# Mutating a nanobody against a muconolactone isomerase domain

The target is a muconolactone isomerase domain-containing protein from Actinomycetota. Its binding site pairs a helical face with a neighbouring strand, and mixes hydrophobic and charged side chains.

Target sequence: MNSYMVVATFKDGVTQEEIRELIPAEQAQAKVLEEKGLLGVIKVAMPRRTVFIEAFAQDETDLASTIASLPLAKLWDLEFFATTPPAGTLPQ

Starting nanobody: QVQLQESGGGLVQAGGSLRLSCAASGSFDNFYAVGWYRQAPGKEREFVAGIVFEDITFYADSVKGRFTISRDNDTVYLQMNSLKPEDTAVYYCAATDSYHGFGVEDMAYWGQGTQVTVSS

Computed backbone of the complex, before any changes:
């Protein structure tokens, strides 16, 4: 299982209401993915309309499928970055 | 570990208002979700209001229209208007950096609570 950072930027014109309507389904799907060990920490930078998603997959094809299963994914422009944990970093 | 501290609780007459604040020992920046919860004597802790993605808000039906959650970079607020005796409880601030919902079991970090007492 490889580690990734997904950089998800909301597309131009996406409204707060579009996002709100999808949040319950997003949370439900994200819980499923987390229970499978496929999602980790989420960080947000909303002045830049950006969500950073720690994710785990066998390769980028599986990663893309995992992220696409999130309801908000259709509202995002996505970039994937393979990552390694910083030395000395421990899980919470 | 992030530590959260609530303030602004107190005694108020029914119909009155209070504003609660929650500060983090580090920073609230970048948490996926922050929320307010409450626990009345003899009851389970329940969701009151929450923010995801810094600005998208959700409210329990029992407080909708009366309470407003808001935040800036370092502080989360709960403005409580038209208070009722049923709002009497210890109020807790909570946060998570996981894509969980607003269940009590979904939150990773909790404050110690602040008492709100609404007299009839």
């Amino acid at each position: 299982m490889n580690s990734y950072m997904v950089v998800a930027t909301f597309k131009d014109g996406v409204t707060q209401e579009e996002i709100r309507e999808l949040i319950p389904a997003e949370q439900a799907q994200a819980k499923v993915l987390e229970e499978k060990g496929l999602l980790g920490v989420i960080k947000v930078a909303m002045p830049r309309r950006t969500v950073f998603i720690e994710a785990f997959a066998q390769d980028e094809t599986d990663l893309a499928s995992t992220i696409a299963s999130l309801p908000l994914a259709k509202l995002w422009d996505l970039e994937f970055f393979a990552t390694t944990p910083p030395a000395g970093t421990l899980p919470q | 570990q992030v530590q959260l501290q609530e303030s602004g609780g107190g005694l108020v007459q029914a119909g009155g208002s209070l504003r609660l604040s929650c500060a983090a020992s580090g920073s609230f920046d970048n948490f996926y979700a922050v929320g307010w919860y409450r626990q009345a004597p003899g009851k389970e802790r329940e969701f009151v209001a929450g923010i995801v993605f810094e600005d998208i808000t959700f409210y329990a039906d029992s407080v909708k229209g009366r309470f407003t959650i808001s935040r800036d970079n370092d502080t989360v607020y709960l403005q409580m208007n038209s208070l009722k005796p049923e709002d009497t409880a210890v109020y807790y601030c909570a946060a998570t950096d996981s894509y969980h919902g607003f269940g009590v079991e979904d939150m990773a970090y909790w404050g110690q609570g602040t008492q709100v007492t609404v007299s009839s």

All structures and binding effects here are predictions from modelled interfaces, not measurements. Numbering runs sequentially along each chain, without an antibody scheme.

The binder's CDR1 hydrogen-bonds to the target through N30 and Y32. CDR2 places F53 in a hydrophobic patch, while in CDR3, D97 pairs with the strand backbone and forms a salt bridge to target K43. Each step mutates the parent, the best design so far.

## Step 1: E to W at position 54, Y to E at position 99

Binder E54 rests on target V44 and M46. Binder Y99 hydrogen-bonds to target E26 and packs against E26, A30 and I42.

These mutations yield a binder predicted to grip more firmly than the parent, and both carry forward. W54 contacts target F10, M46 and R49, plausibly suiting this largely hydrophobic surface better than a carboxylate. E99 keeps the packing but brings like charge near target E26, and binder H100 loses a backbone hydrogen bond. Neither mutation can be credited alone.

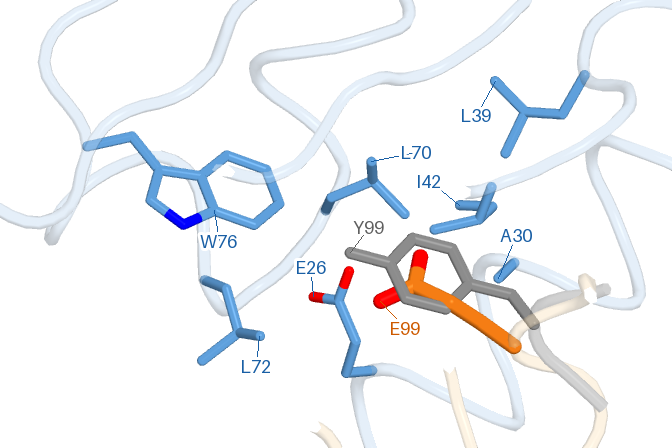
Y to E at position 99 near target E26, A30 and I42, with the old side chain gray, the new orange and target residues blue. The close-ups each come from a single predicted structure, whose polar contacts are dashed; the discussion ignores those that don't recur across predictions.

## Step 2: V to I at position 52, G to S at position 101

Binder V52 grazes target I23 and Q27, and G101 grazes Q27.

The variant is predicted to bind more weakly than the parent, which stays. I52 packs on target I23, while S101 remains peripheral. Binder W54 and F53 gain contacts, but F53 leaves target V51 and L72, and N30 loses its backbone bond to V44. The extra bulk may shift the loops.

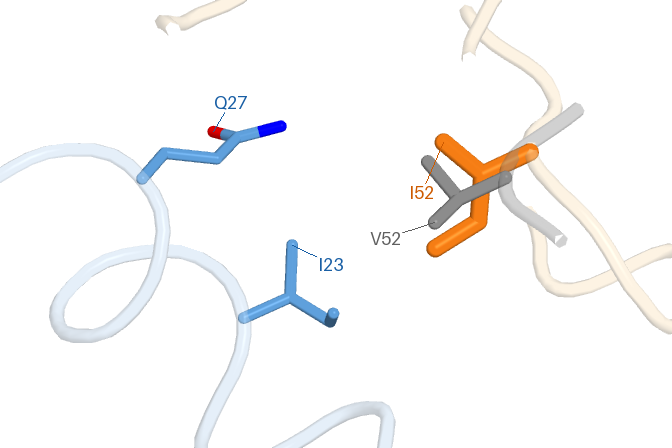
V to I at position 52, beside target I23 and Q27.

## Step 3: D to Q at position 29, T to I at position 57, G to S at position 101

Binder D29 and G101 only brush target V44 and Q27, respectively. Binder T57 hydrogen-bonds through its backbone to target R20.

With these mutations, the target is expected to find the binder a tighter partner, and all three carry forward. Their own contacts are unchanged, but binder S98 and H100 gain hydrogen bonds to target E34 and Q27, while W54 leaves F10 and R49. The benefit may be indirect, through loop shape.

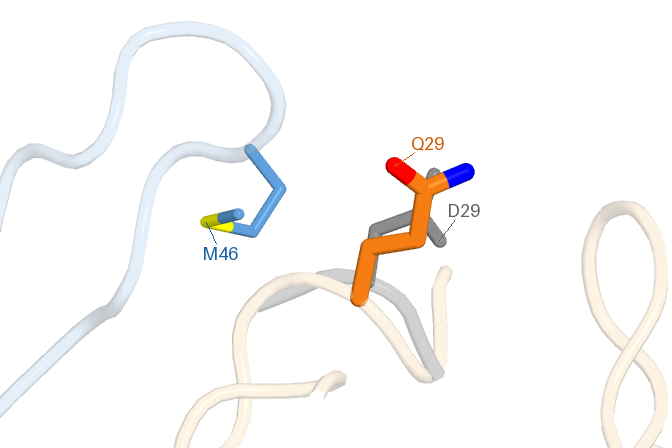
D to Q at position 29, with target M46.

## Step 4: V to L at position 52, D to N at position 106

Binder V52 now packs on target I23, and D106 lies at the margin of target K31.

Owing to these mutations, the modelled complex weakens greatly, and the parent stays. No reliable pose emerges. Both larger residues tried at position 52 accompany losses, suggesting limited room, although removing a negative charge near target K31 may also matter.

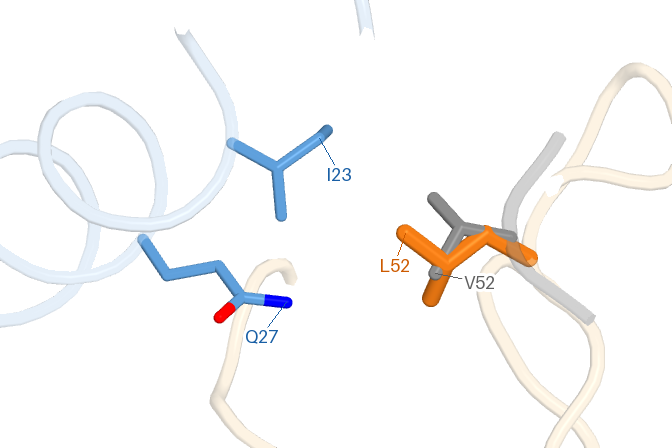
V to L at position 52, beside target I23 and Q27.

## Step 5: D to Q at position 55, I to N at position 56

Binder D55 hydrogen-bonds to target Q16, while I56 lies against target Q16, I19, R20 and I23.

This pair yields a binder predicted to grip far less firmly, so the parent remains. The variant's placement is uncertain. Polar asparagine is probably a poor substitute for isoleucine against the helix's hydrophobic side chains.

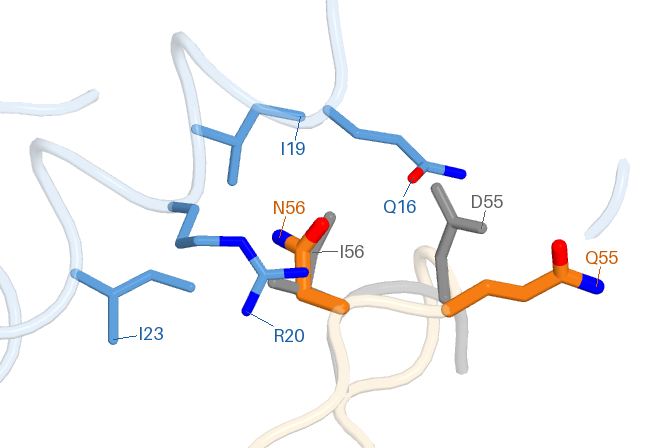
D to Q at position 55 and I to N at position 56, laid onto the parent's pose near target Q16, I19, R20 and I23.

## Step 6: Q to I at position 29, E to F at position 99

Binder Q29 skims target V44. Binder E99 packs on target A30, I42 and the like-charged E26.

The variant is expected to show weaker binding, and the parent is kept. I29 stays marginal, while F99 leaves E26 and reaches target V51 and I53. Binder D97 loses its salt bridge to target K43, which may outweigh the new packing.

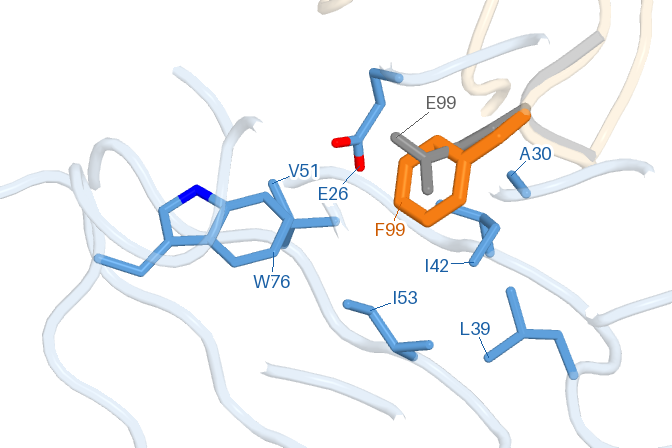
E to F at position 99, among target E26, A30, I42, V51 and I53.

## Step 7: Y to R at position 32, F to V at position 53

Binder Y32 hydrogen-bonds to target Q27, and F53 nestles among target F10, I19, V44, V51 and L72.

If these mutations are introduced, the target is predicted to find a far looser partner, so the parent stands. The model finds no dependable pose. Valine probably underfills the hydrophobic pocket, and arginine may not reproduce the tyrosine's bond.

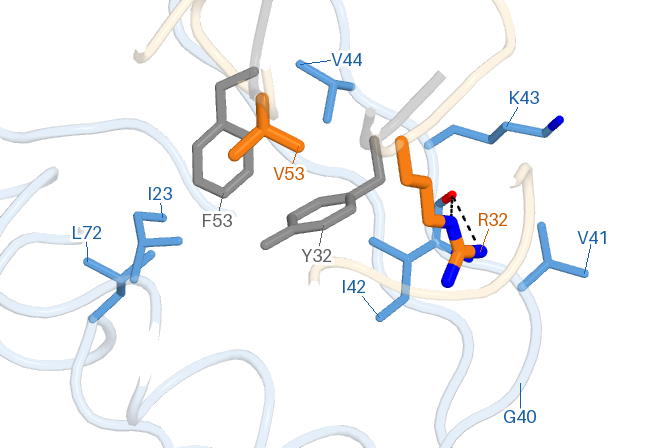
Y to R at position 32 and F to V at position 53, near target I23, I42, V44 and L72.

## Step 8: Y to F at position 32, E to Y at position 99

Binder Y32 offers its hydroxyl to target Q27, while E99 lies against target E26, A30 and I42.

With this pair, the computed complex weakens sharply, and the parent stays. Y99 regains its hydrogen bond to target E26, but F32 packs on V44 without bonding to Q27, and binder N30 loses its backbone bond. The hydroxyl that phenylalanine lacks may help position CDR1.

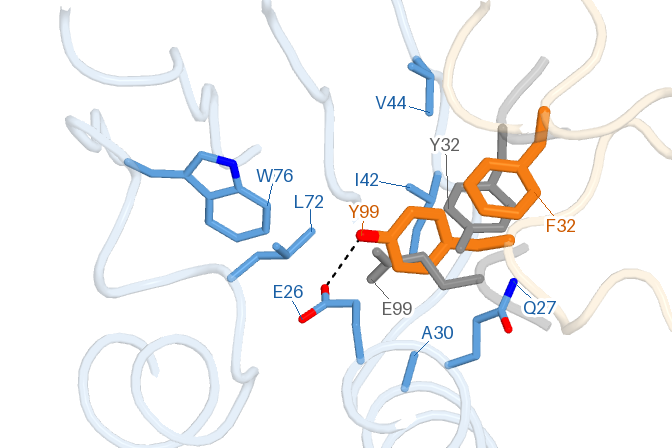
Y to F at position 32 and E to Y at position 99, near target E26, Q27, I42 and V44.

## Step 9: V to M at position 34, I to V at position 56

Binder V34 makes no consistent target contact. Binder I56 covers target Q16, I19, R20 and I23.

These mutations yield a binder expected to grip more firmly, and both carry forward. M34 remains outside the interface, and V56 retains target I19 and R20. Binder D55 loses its bond to target Q16, but Q29 gains a backbone bond to K43, and W54 settles onto V44 and A45. A smaller but still hydrophobic residue 56, or altered packing around M34, may reseat the loops.

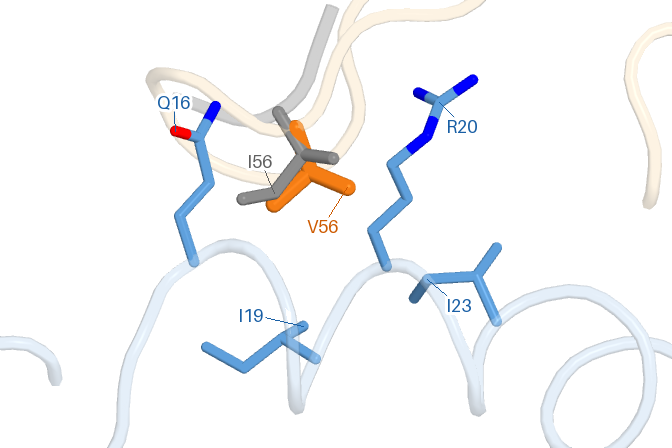
I to V at position 56, against target Q16, I19, R20 and I23.

## Step 10: N to S at position 30, Y to D at position 32

Binder N30 pairs backbone to backbone with target V44. Binder Y32 bonds to target Q27 and packs on I42.

The variant is predicted to bind far more weakly, leaving the parent in place. No trustworthy pose results. Aspartate is probably too short and polar to serve both of the tyrosine's partners.

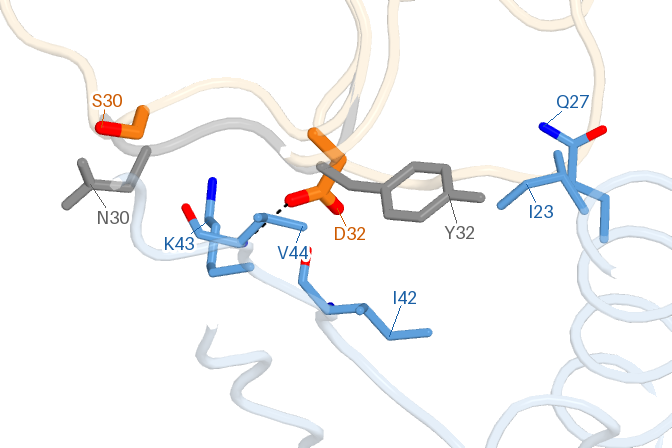
N to S at position 30 and Y to D at position 32, near target Q27, I42 and V44.

## Step 11: E to Y at position 99, S to G at position 101

Binder E99 sits on target E26, A30 and I42, while S101 brushes target Q27.

With these reversions, the target is expected to find a looser partner, so the parent continues. Y99 hydrogen-bonds to target E26, G101 stays peripheral, and binder W54 trades target A45 for F10. The contacts do not explain the loss.

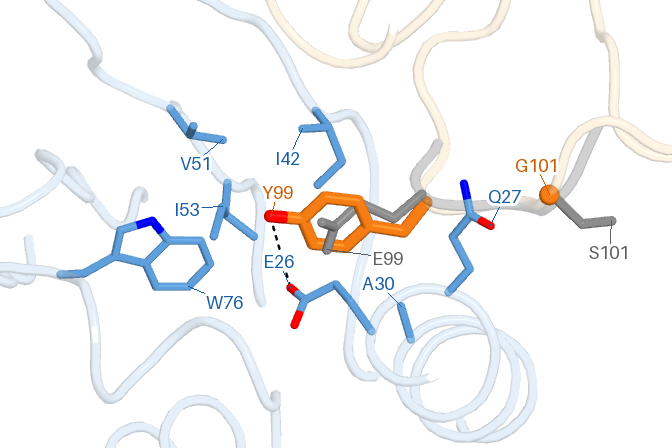
E to Y at position 99 and S to G at position 101, near target E26, Q27, A30 and I42.

## Step 12: W to R at position 54, I to T at position 57, E to Y at position 99

Binder W54 spans target V44, A45 and M46, I57 bonds through its backbone to R20, and E99 adjoins E26, A30 and I42.

Owing to these mutations, the modelled complex weakens markedly, and the parent is retained. R54 keeps only target M46, T57 loses its bond, and Y99 packs without bonding. Binder Q29 also releases target K43. Reduced hydrophobic coverage and lost backbone bonds probably both contribute.

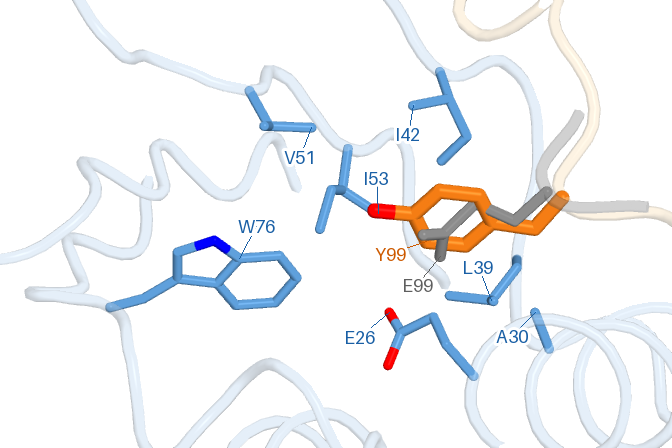
E to Y at position 99, among target E26, A30 and I42.

## Step 13: Y to F at position 32, E to L at position 99

Binder Y32 engages target Q27 and I42, and E99 meets target E26, A30 and I42.

The pair yields a binder predicted to grip far less firmly, so the parent stays. F32 packs on target I42 and V44, L99 on A30 and I42, and binder Q29 loses its backbone bond. Phenylalanine at position 32 now accompanies large losses with two different partners, pointing to the hydroxyl's importance.

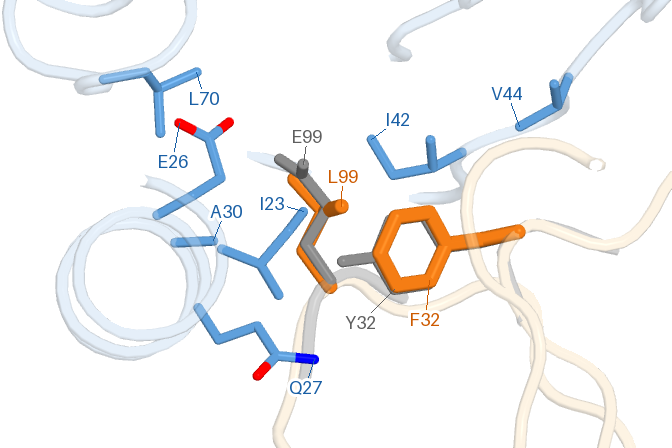
Y to F at position 32 and E to L at position 99, near target Q27, A30, I42 and V44.

## Step 14: N to Y at position 30, E to W at position 99

Binder N30 shares a backbone bond with target V44, while E99 contacts target E26, A30 and I42.

The variant is expected to show much weaker binding, and the parent remains. Y30 keeps the bond and packs on V44, while W99 additionally reaches target I53 and W76. However, binder Q29 releases target K43, and W54 leaves V44 and A45. The large rings may displace the binder from the strand.

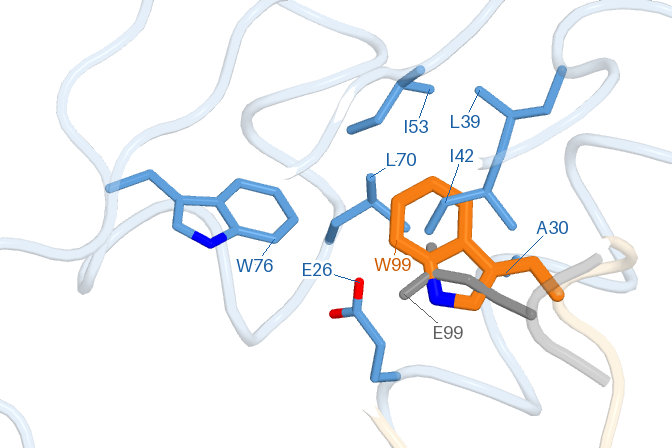
E to W at position 99, among target E26, A30, I42, I53 and W76.

## Step 15: Q to Y at position 29, D to Y at position 55, I to Q at position 57

Binder Q29 and I57 make backbone bonds to target K43 and R20, respectively. Binder D55 skirts target Q16.

If these mutations are made, the target is predicted to find a much looser partner, so the parent holds. No convincing pose forms. Backbone bonds depend on loop shape, which the new side chains may disturb.

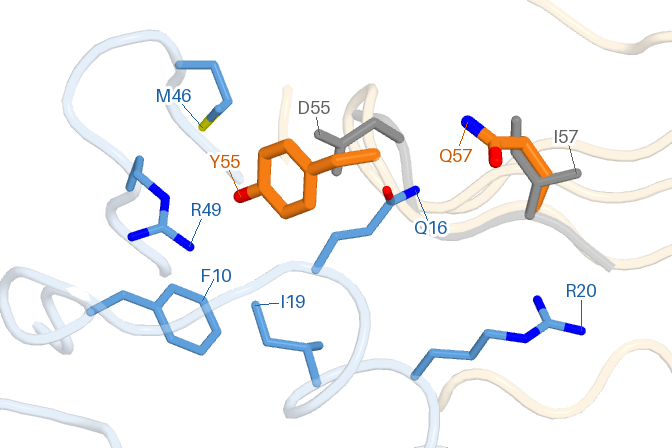
D to Y at position 55 and I to Q at position 57, laid onto the parent's pose near target Q16, R20 and M46.

## Step 16: F to V at position 31, H to E at position 100

Binder F31 grazes target V44. Binder H100 bonds to target Q27 through its backbone, and both bonds to and packs on target E34.

With these mutations, the computed complex weakens greatly, and the parent stays. The pose is unresolved. Glutamate would probably repel target E34, and valine may support CDR1 less well.

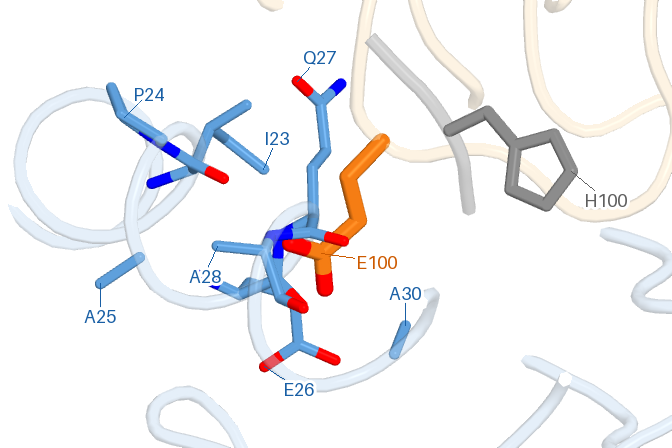
H to E at position 100, laid onto the parent's pose near target E26, Q27 and A30.

## What this target wants

The best design comes from step 9. It carries Q29, M34, W54, V56, I57, E99 and S101, and is predicted to bind far better than the start, with a confidently modelled interface.

Final nanobody: QVQLQESGGGLVQAGGSLRLSCAASGSFQNFYAMGWYRQAPGKEREFVAGIVFWDVIFYADSVKGRFTISRDNDTVYLQMNSLKPEDTAVYYCAATDSEHSFGVEDMAYWGQGTQVTVSS

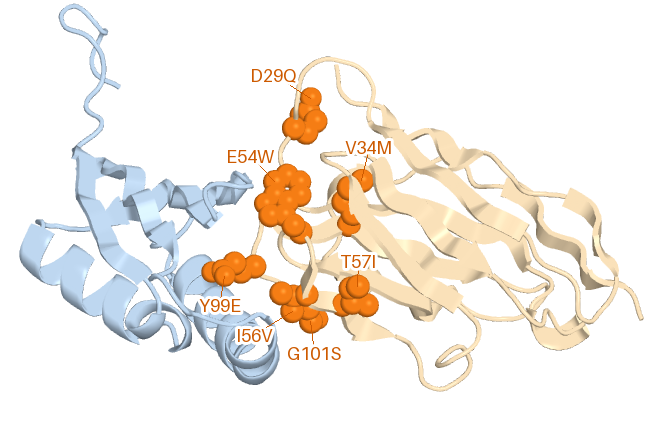
The final complex, target pale blue and binder pale orange, with side chains that differ from the start as orange spheres.

Because mutations arrive in groups, individual preferences are inferences. The predictions favor aromatic binder residues at 53, filling the hydrophobic pocket, and at 54, covering target V44 to M46. Against the helix, they favor compact hydrophobic V56, alongside F58.

Polar contacts appear to hold this packing in register. Binder Q29, N30 and D97 make backbone bonds along the strand, D97 pairs with target K43, I57 bonds to R20, Y32 to Q27, and S98 and H100 to E34. Binder E99 persists despite its like-charged neighbour, and no variant with a hydrophobic or aromatic replacement improves on it.

The predictions disfavor removing the binder's hydroxyl at 32, enlarging 52, shrinking 53, making 56 polar, placing an acid at 100, and adding bulk at the expense of backbone bonds.